Tuning a minibinder against a bacterial four-helix bundle

The target is a four-helix bundle protein from candidate phyla bacteria: MYNGPELNESINSFTDLNAWKKAHELVLDIYSVTKTFPREELFGLVSQMRRAGASVTSNIAEGFSRNSSKEKIQFYTTAKGSLTELQSQLMIGRDIGYMLSHNFDDLFKKSKVVHKLVNGLIKTSKSYVI

The starting binder is an 80-residue, three-helix design: MSTEEKIREFSEIFRRYLELKYGPRGEGDEEERRREIRELEERMKELIKEFDDEEFEKLEEVAEKVQFEVYLALKKAEEE

The two are predicted to dock like this:
Amino acid sequence: MYNGPELNESINSFTDLNAWKKAHELVLDIYSVTKTFPREELFGLVSQMRRAGASVTSNIAEGFSRNSSKEKIQFYTTAKGSLTELQSQLMIGRDIGYMLSHNFDDLFKKSKVVHKLVNGLIKTSKSYVI
Amino acid sequence: MSTEEKIREFSEIFRRYLELKYGPRGEGDEEERRREIRELEERMKELIKEFDDEEFEKLEEVAEKVQFEVYLALKKAEEE
């Protein structure tokens, strides 16, 4: 039984997934940019953004490891929800002045790439639901 | 308080805060839960003022670990 999300690729670990690689890259950037936020946000917006980011990568990895297409879809959908939450938080960070516009634009662009890749995982997983 | 003691105190408060904020909604009084969350926020806010730049960098690293540990613990509890 083939358990990978993409056909015809040598994918043996969640770290081989483009969705995971791009999400991980985004999460590292989130950690970097949030270091510049006011200290009082450590348990506020900083904590919220880092938690949402960790949820994206964690749920992609979990979905990859599941054998059931329905379980895969559940985890990947959760990852997408966490990514949307992160996008809202990025907008808050921009609008309250915590980050420069070009940093926001870069991160938001990366988040849209991750969103597309996670949608691809969901679509592939749905093609195997019977 | 020593740097280590301040970090430990913050970590305990932050862990409880995360558990209340993101944990399951029990049968407890929702208004009392929100009041406790606000109290913990105020305690953390005041405690952060006690950290110099070097101490805060250490605190941030520990806070990241605490947050991830609580996230995984709550996620695992949901699956059960």
């Amino acid at each position: 039984m083939y358990n990978g999300p993409e056909l015809n690729e040598s994918i043996n670990s969640f770290t081989d997934l483009n969705a995971w690689k791009k999400a991980h890259e985004l999460v590292l950037d989130i950690y970097s940019v949030t270091k510049t936020f006011p200290r009082e946000e450590l348990f506020g917006l900083v904590s919220q953004m880092r938690r949402a980011g960790a949820s994206v990568t964690s749920n992609i990895a979990e979905g990859f490891s599941r054998n059931s297409s329905k379980e895969k879809i559940q985890f990947y959908t959760t990852a997408k929800g966490s990514l949307t939450e992160l996008q809202s938080q990025l907008m808050i960070g921009r609008d309250i002045g915590y980050m420069l516009s070009h940093n926001f634009d870069d991160l938001f662009k990366k988040s849209k790439v991750v969103h597309k890749l996670v949608n691809g995982l969901i679509k592939t997983s749905k093609s195997y639901v019977i | 308080m020593s740097t280590e003691e301040k970090i430990r105190e913050f970590s305990e408060i932050f862990r409880r805060y995360l558990e209340l904020k993101y944990g399951p909604r029990g049968e407890g009084d929702e208004e009392e839960r929100r009041r406790e969350i606000r109290e913990l926020e105020e305690r953390m806010k005041e405690l952060i003022k006690e950290f110099d730049d070097e101490e805060f960098e250490k605190l941030e690293e520990v806070a990241e670990k605490v947050q991830f540990e609580v996230y995984l613990a709550l996620k695992k509890a949901e699956e059960e």

The site runs along the target's helices. At one end, target Leu42 and Phe43 offer a hydrophobic patch beside Arg39. From there the surface turns polar, passing Tyr31, Ser47, Arg50 and Arg51 on the way to Glu62 and Arg66. All the structures here are models, and every verdict on binding is a prediction drawn from them, not a measurement. Each step mutates the running best, initially the starting binder, and is compared with it.

1. How do p.Tyr22Val, p.Glu41Asp and p.Ile48Asn look for binding? Poor: predicted binding deteriorates sharply. In the starting binder, Tyr22 lies against target Arg51, Glu41 against target Phe43, and Ile48 against target Arg39 and Phe43. The variant cannot be placed reliably, so its contacts are unknown. Smaller or more polar side chains may cover these residues poorly, but no single mutation can be blamed.

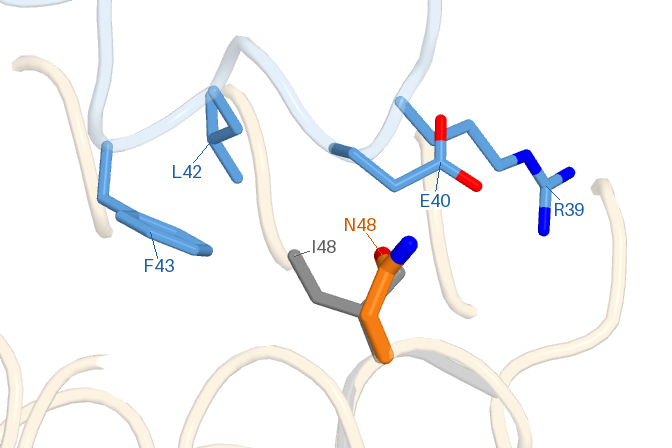
Binder p.Ile48Asn laid onto the earlier pose near target Arg39, Leu42 and Phe43, with the old side chain gray, the new one orange and target residues blue. Each close-up shows one of several predicted models, with close polar atoms joined by dashes; the description keeps to bonds found in a majority of the models.

2. Could p.Phe56Ile, p.Leu59Gln and p.Tyr71Trp boost affinity for the target? No, they are predicted to reduce it greatly. All three sit on helix 3, where Phe56 and Leu59 cover target Leu42 and Tyr71 meets target Arg51, Ser55 and Ser58. No dependable complex emerges. Putting polar glutamine against a leucine is one plausible cost among three simultaneous changes.

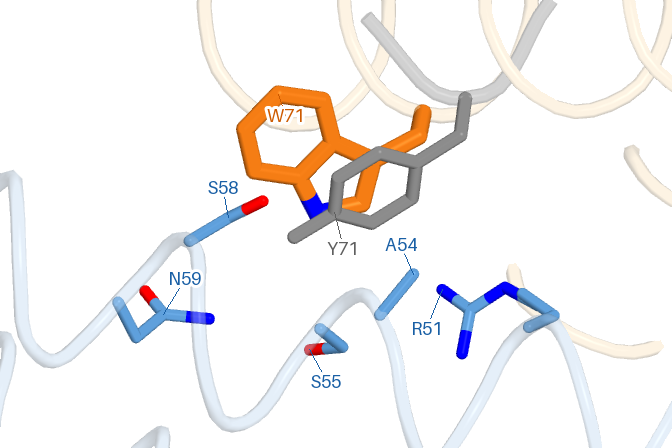
Binder p.Tyr71Trp near target Arg51, Ser55 and Ser58.

3. Is p.Phe56Tyr beneficial, detrimental or neutral? Neutral, by prediction. Tyrosine rests on target Arg39 and Leu42 just as phenylalanine does. The ring probably does the work, with the added hydroxyl simply tolerated, and the running best stays as it is.

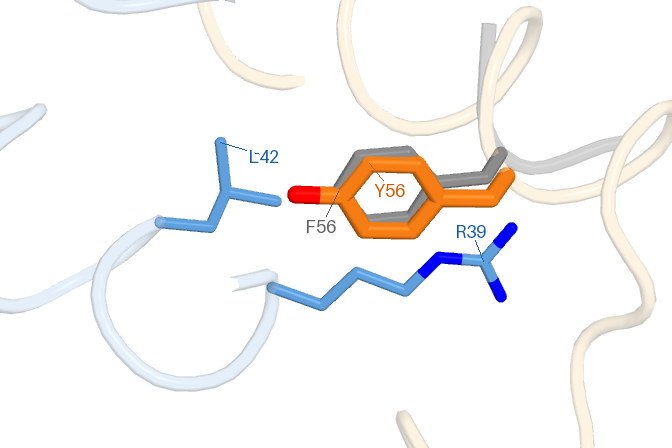
Binder p.Phe56Tyr beside target Arg39 and Leu42.

4. Does p.Glu79Arg do anything to binding at all? Not really; predicted binding is about the same. Near the end of helix 3, Glu79 forms a salt bridge with target Arg66 but sits close to the like-charged target Glu62. Arginine reverses this, pairing with Glu62, facing Arg66 and also touching target Phe75. Each charge gets one attraction and one repulsion, which may explain the tie. The mutation is not kept.

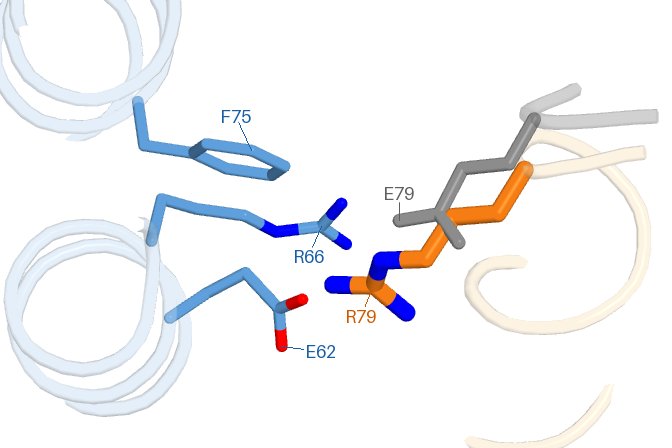
Binder p.Glu79Arg among target Glu62, Arg66 and Phe75.

5. How does p.Asp53Leu look for binding? Unfavorable, with weaker binding predicted. Asp53, at the start of helix 3, makes a salt bridge with target Arg39, which leucine only grazes. Binder Phe14 also loses touch with target Ser47. The missing charge pair seems to outweigh new contacts with target Lys35 and Glu62.

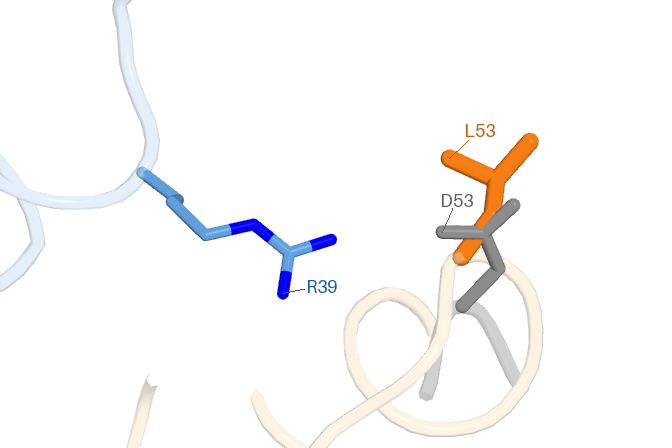
Binder p.Asp53Leu beside target Arg39.

6. Could p.Phe68Trp boost affinity? Yes, the model expects stronger binding. Phe68 on helix 3 has no consistent partner, whereas the larger tryptophan reaches target Ala54, whose small side chain plausibly leaves room for it. Binder Glu64 also gains a hydrogen bond to target Tyr31, although Gln67 loses one to the backbone of target Ser47 and Tyr71 leaves target Ser58. This variant becomes the running best.

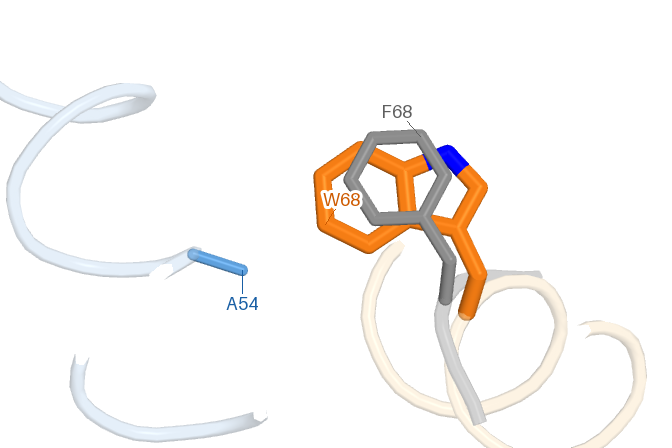
Binder p.Phe68Trp beside target Ala54.

7. Are p.Asp53Lys, p.Phe56Tyr and p.Tyr71Phe together beneficial, detrimental or neutral? Detrimental, the prediction says. Lys53 gives up the salt bridge and hardly meets the like-charged target Arg39. Tyr56 preserves its contacts, while Phe71 holds target Arg51 but loses Ser55. The broken charge pair echoes step 5, though the change at 71 could contribute too.

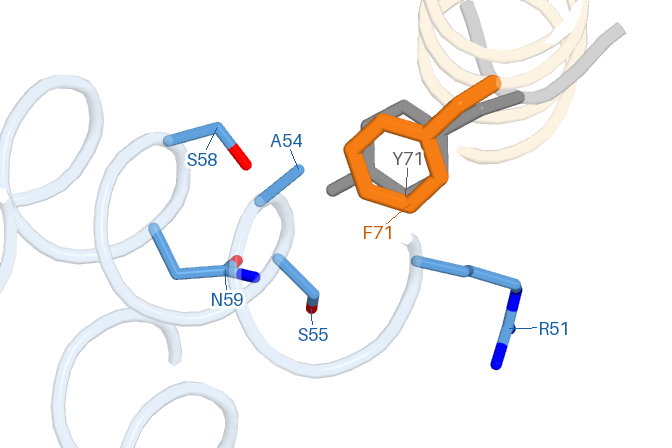
Binder p.Tyr71Phe near target Arg51, Ser55 and Ser58.

8. Does p.Glu60Phe do anything to binding? Yes, it is predicted to weaken it. In the running best, Glu60 on helix 3 forms salt bridges with target Lys35 and Arg50. Phenylalanine touches both, plus target Leu42 and Val46, but cannot pair with their charges. The hydrogen bond from binder Glu64 to target Tyr31 also disappears. Broader packing apparently fails to repay the lost polar interactions.

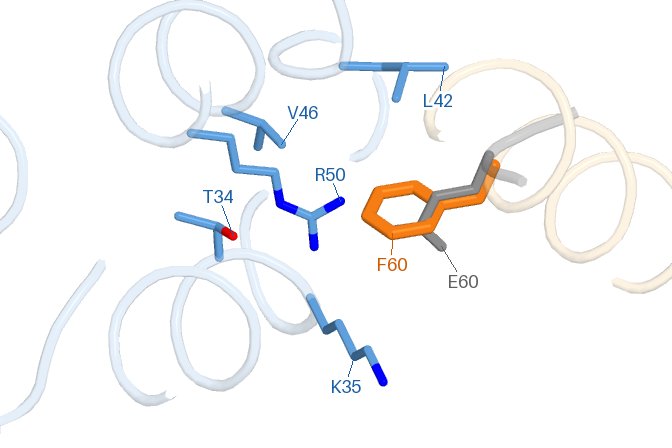
Binder p.Glu60Phe among target Lys35, Leu42, Val46 and Arg50.

9. How do p.Phe14Trp and p.Glu60Trp look for binding? Poor, with a steep predicted decline. Phe14 on helix 1 lies against target Phe43, and Glu60 bridges target Lys35 and Arg50. With two tryptophans, the model finds no convincing arrangement. Removing the acid at 60 fits step 8, and crowding at 14 may add to the damage.

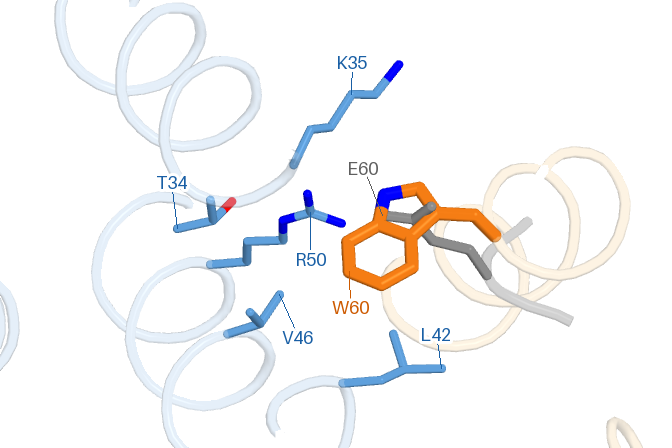
Binder p.Glu60Trp near target Lys35, Leu42, Val46 and Arg50.

10. Could p.Phe56Trp and p.Ala63Tyr boost affinity? No, predicted binding falls a long way. Trp56 still meets target Arg39 and Leu42. Ala63 on helix 3 touches only target Leu42, while Tyr63 adds Val46 and Arg50 and hydrogen bonds to the backbone of Leu42 and Ser47. However, binder Phe10 and Leu59 lose Leu42, and the backbone of binder Phe51 loses its hydrogen bond to Arg39. The combined bulk may pry a snug patch apart.

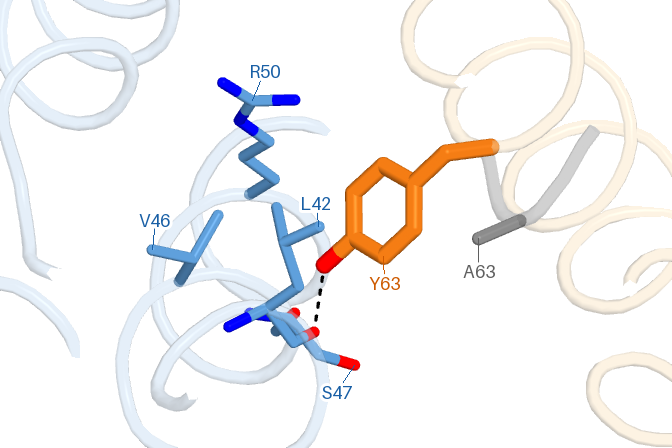
Binder p.Ala63Tyr among target Leu42, Val46, Ser47 and Arg50.

11. Are p.Ile48Leu, p.Asp52Pro and p.Phe56Ile beneficial, detrimental or neutral? Strongly detrimental in the model. Ile48 ends helix 2 against target Arg39 and Phe43, Asp52 brushes Arg39 from the following loop, and Phe56 covers Arg39 and Leu42. The variant has no trustworthy placement. Proline could distort the loop, and Ile56 lacks a ring as in step 2, but neither is tested alone.

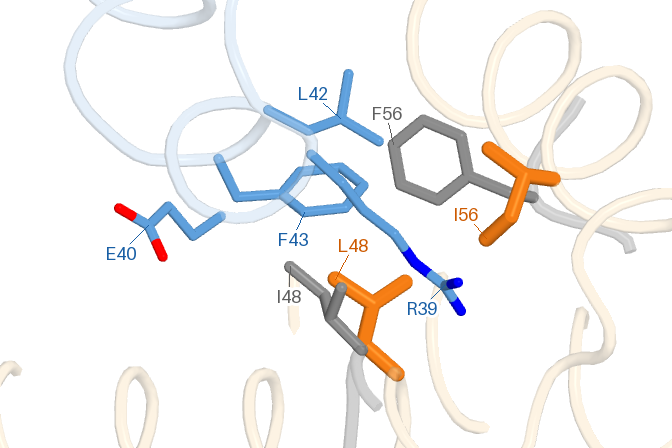
Binder p.Ile48Leu and p.Phe56Ile near target Arg39, Leu42 and Phe43.

12. Does p.Tyr22Phe do anything to binding? Yes, it greatly weakens predicted binding. Only a hydroxyl is removed from this helix 1 residue, and the ring still lies against target Arg51. Elsewhere, binder Glu60 loses its salt bridge to target Lys35, and hydrogen bonds to the side chains of target Tyr31 and Ser47 vanish while others form. The local contacts do not explain so large an effect.

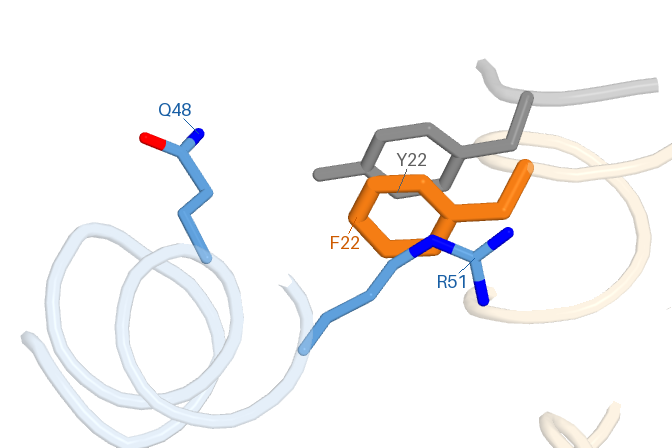
Binder p.Tyr22Phe beside target Gln48 and Arg51.

13. How do p.Glu41Arg and p.Glu64Asp look for binding? Promising: predicted binding improves. Arg41 on helix 2 keeps the contact with target Phe43, and the shorter Asp64 on helix 3 keeps both the packing and the hydrogen bond with target Tyr31. Binder Ile48 now reaches target Leu42, and binder Lys75 pairs with target Glu62. A subtly better fit is plausible, though the credit cannot be divided. Both mutations join the running best.

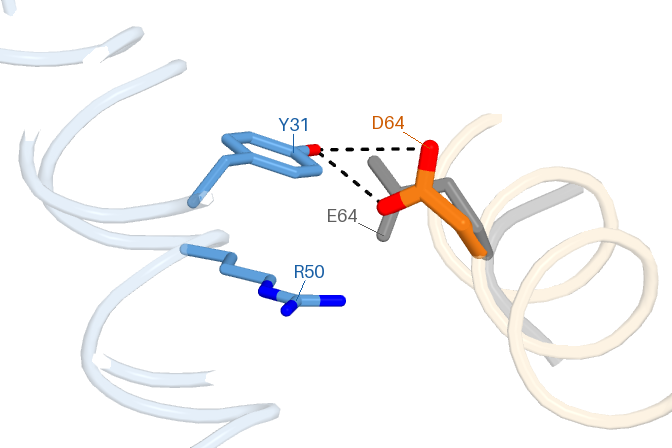
Binder p.Glu64Asp beside target Tyr31 and Arg50.

14. Could p.Tyr17His, p.Phe56Tyr and p.Glu79Arg boost affinity? Yes, a gain is predicted. His17 on helix 1 only skims target Phe43, as Tyr17 does by now, and Tyr56 keeps target Arg39 and Leu42. Glu79, by now without its salt bridge, sits near target Glu62. Arg79 turns that repulsion into a salt bridge, replacing the one from binder Lys75, though it lies near target Arg66. Two of these mutations were neutral alone in the starting binder, so the gain could reflect His17, the combination or the new background. All three are carried forward.

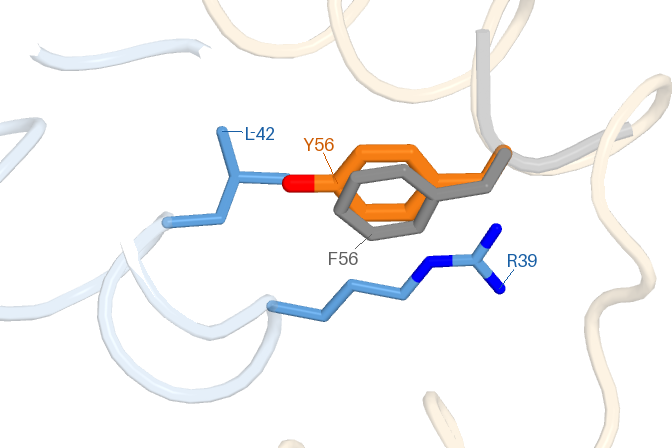
Binder p.Phe56Tyr beside target Arg39 and Leu42.

15. Are p.Phe10Tyr, p.His17Tyr and p.Ala63Glu beneficial, detrimental or neutral? Detrimental, and by a wide predicted margin. Phe10 on helix 1 now rests on target Phe43, His17 is marginal there, and Ala63 sits against target Leu42. The modeled complex becomes too uncertain to read. A larger, charged residue at 63 would probably suit that hydrophobic spot badly, but its effect is not isolated.

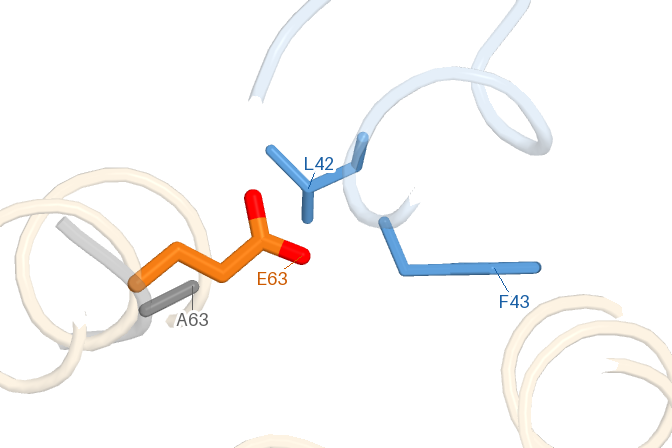
Binder p.Ala63Glu laid onto the earlier pose near target Leu42 and Phe43.

16. Does p.Gly28Leu do anything to binding? Not really, it is predicted to be neutral. Position 28 lies in the loop between helices 1 and 2, where neither residue makes lasting contact with the target. Binder Glu60 picks up a contact with target Met1 to no evident benefit, and the running best keeps its glycine.

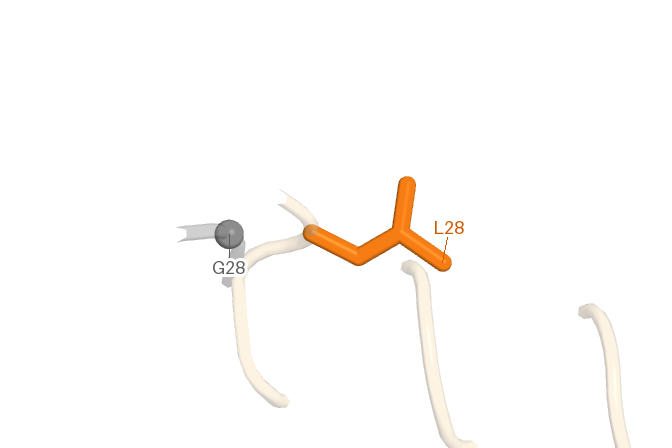
Binder p.Gly28Leu, with no target residue close enough to be drawn.

17. How do p.Lys65Leu and p.Trp68Val look for binding? Poor: predicted binding drops heavily. By now, Lys65 on helix 3 touches target Asn3, while Trp68 nestles against target Asn3, Gly4, Pro5 and Ala54 and hydrogen bonds to target Tyr31. Leu65 has no regular partner, Val68 scarcely reaches Tyr31, and binder Asp64 loses its hydrogen bond to Tyr31. Losing the large ring is a likely cause, given step 6, although Leu65 may share the blame.

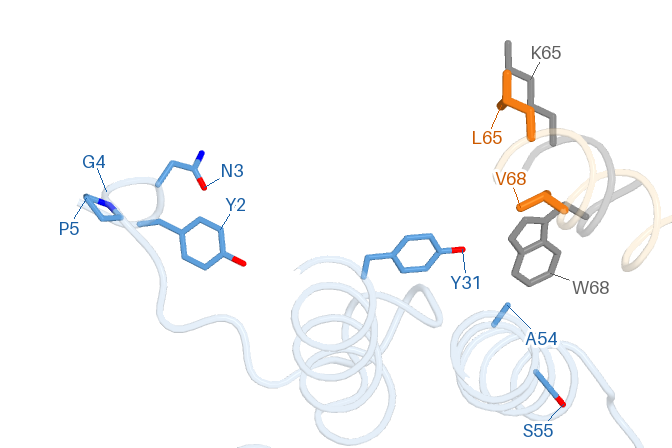
Binder p.Trp68Val and p.Lys65Leu near target Asn3, Gly4, Pro5, Tyr31 and Ala54.

The overall best is the design from step 14, which carries p.Tyr17His, p.Glu41Arg, p.Phe56Tyr, p.Glu64Asp, p.Phe68Trp and p.Glu79Arg. It has a confidently modeled interface and is predicted to bind far better than the starting binder.

Its sequence is: MSTEEKIREFSEIFRRHLELKYGPRGEGDEEERRREIRELRERMKELIKEFDDEEYEKLEEVADKVQWEVYLALKKAERE

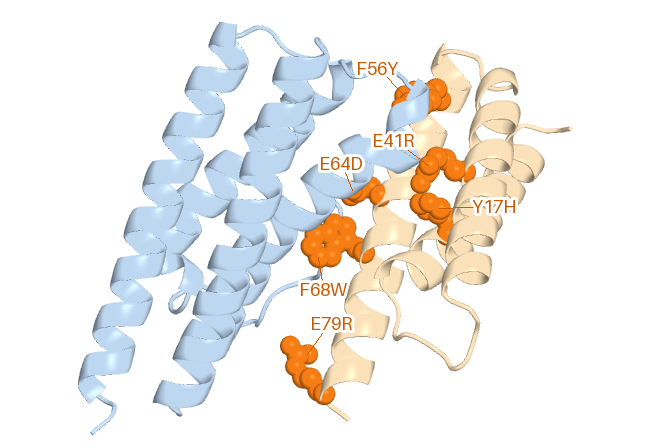
The whole final complex, with the target pale blue, the binder pale orange and side chains that differ from the start as orange spheres.

So what does this target want? The predictions favor a close hydrophobic fit around target Leu42 and Phe43, supplied by binder Phe10, Phe14, Met44, Ile48, Leu59, a small Ala63, and phenylalanine or tyrosine at 56. Beside that patch they favor acids, with Asp53 facing target Arg39 and Glu60 between target Lys35 and Arg50.

Farther along, they favor tryptophan at binder position 68, between target Ala54 and the target's N-terminal loop, and tyrosine at 22 against target Arg51. The best model also has binder Asp64 hydrogen bonding to target Asn3 and Tyr31, Gln67 bonding to target Ser47, and Tyr71 resting on target Arg51 and Ser55. Arg41, His17, Asp64 and Arg79 are supported as improvements only in combinations.

The predictions argue against trading the acids at 53 and 60 for hydrophobic residues, or removing the hydroxyl of Tyr22. On the less direct evidence of combined mutations, they also discourage shrinking Trp68 and adding much bulk or polarity around target Leu42 and Phe43.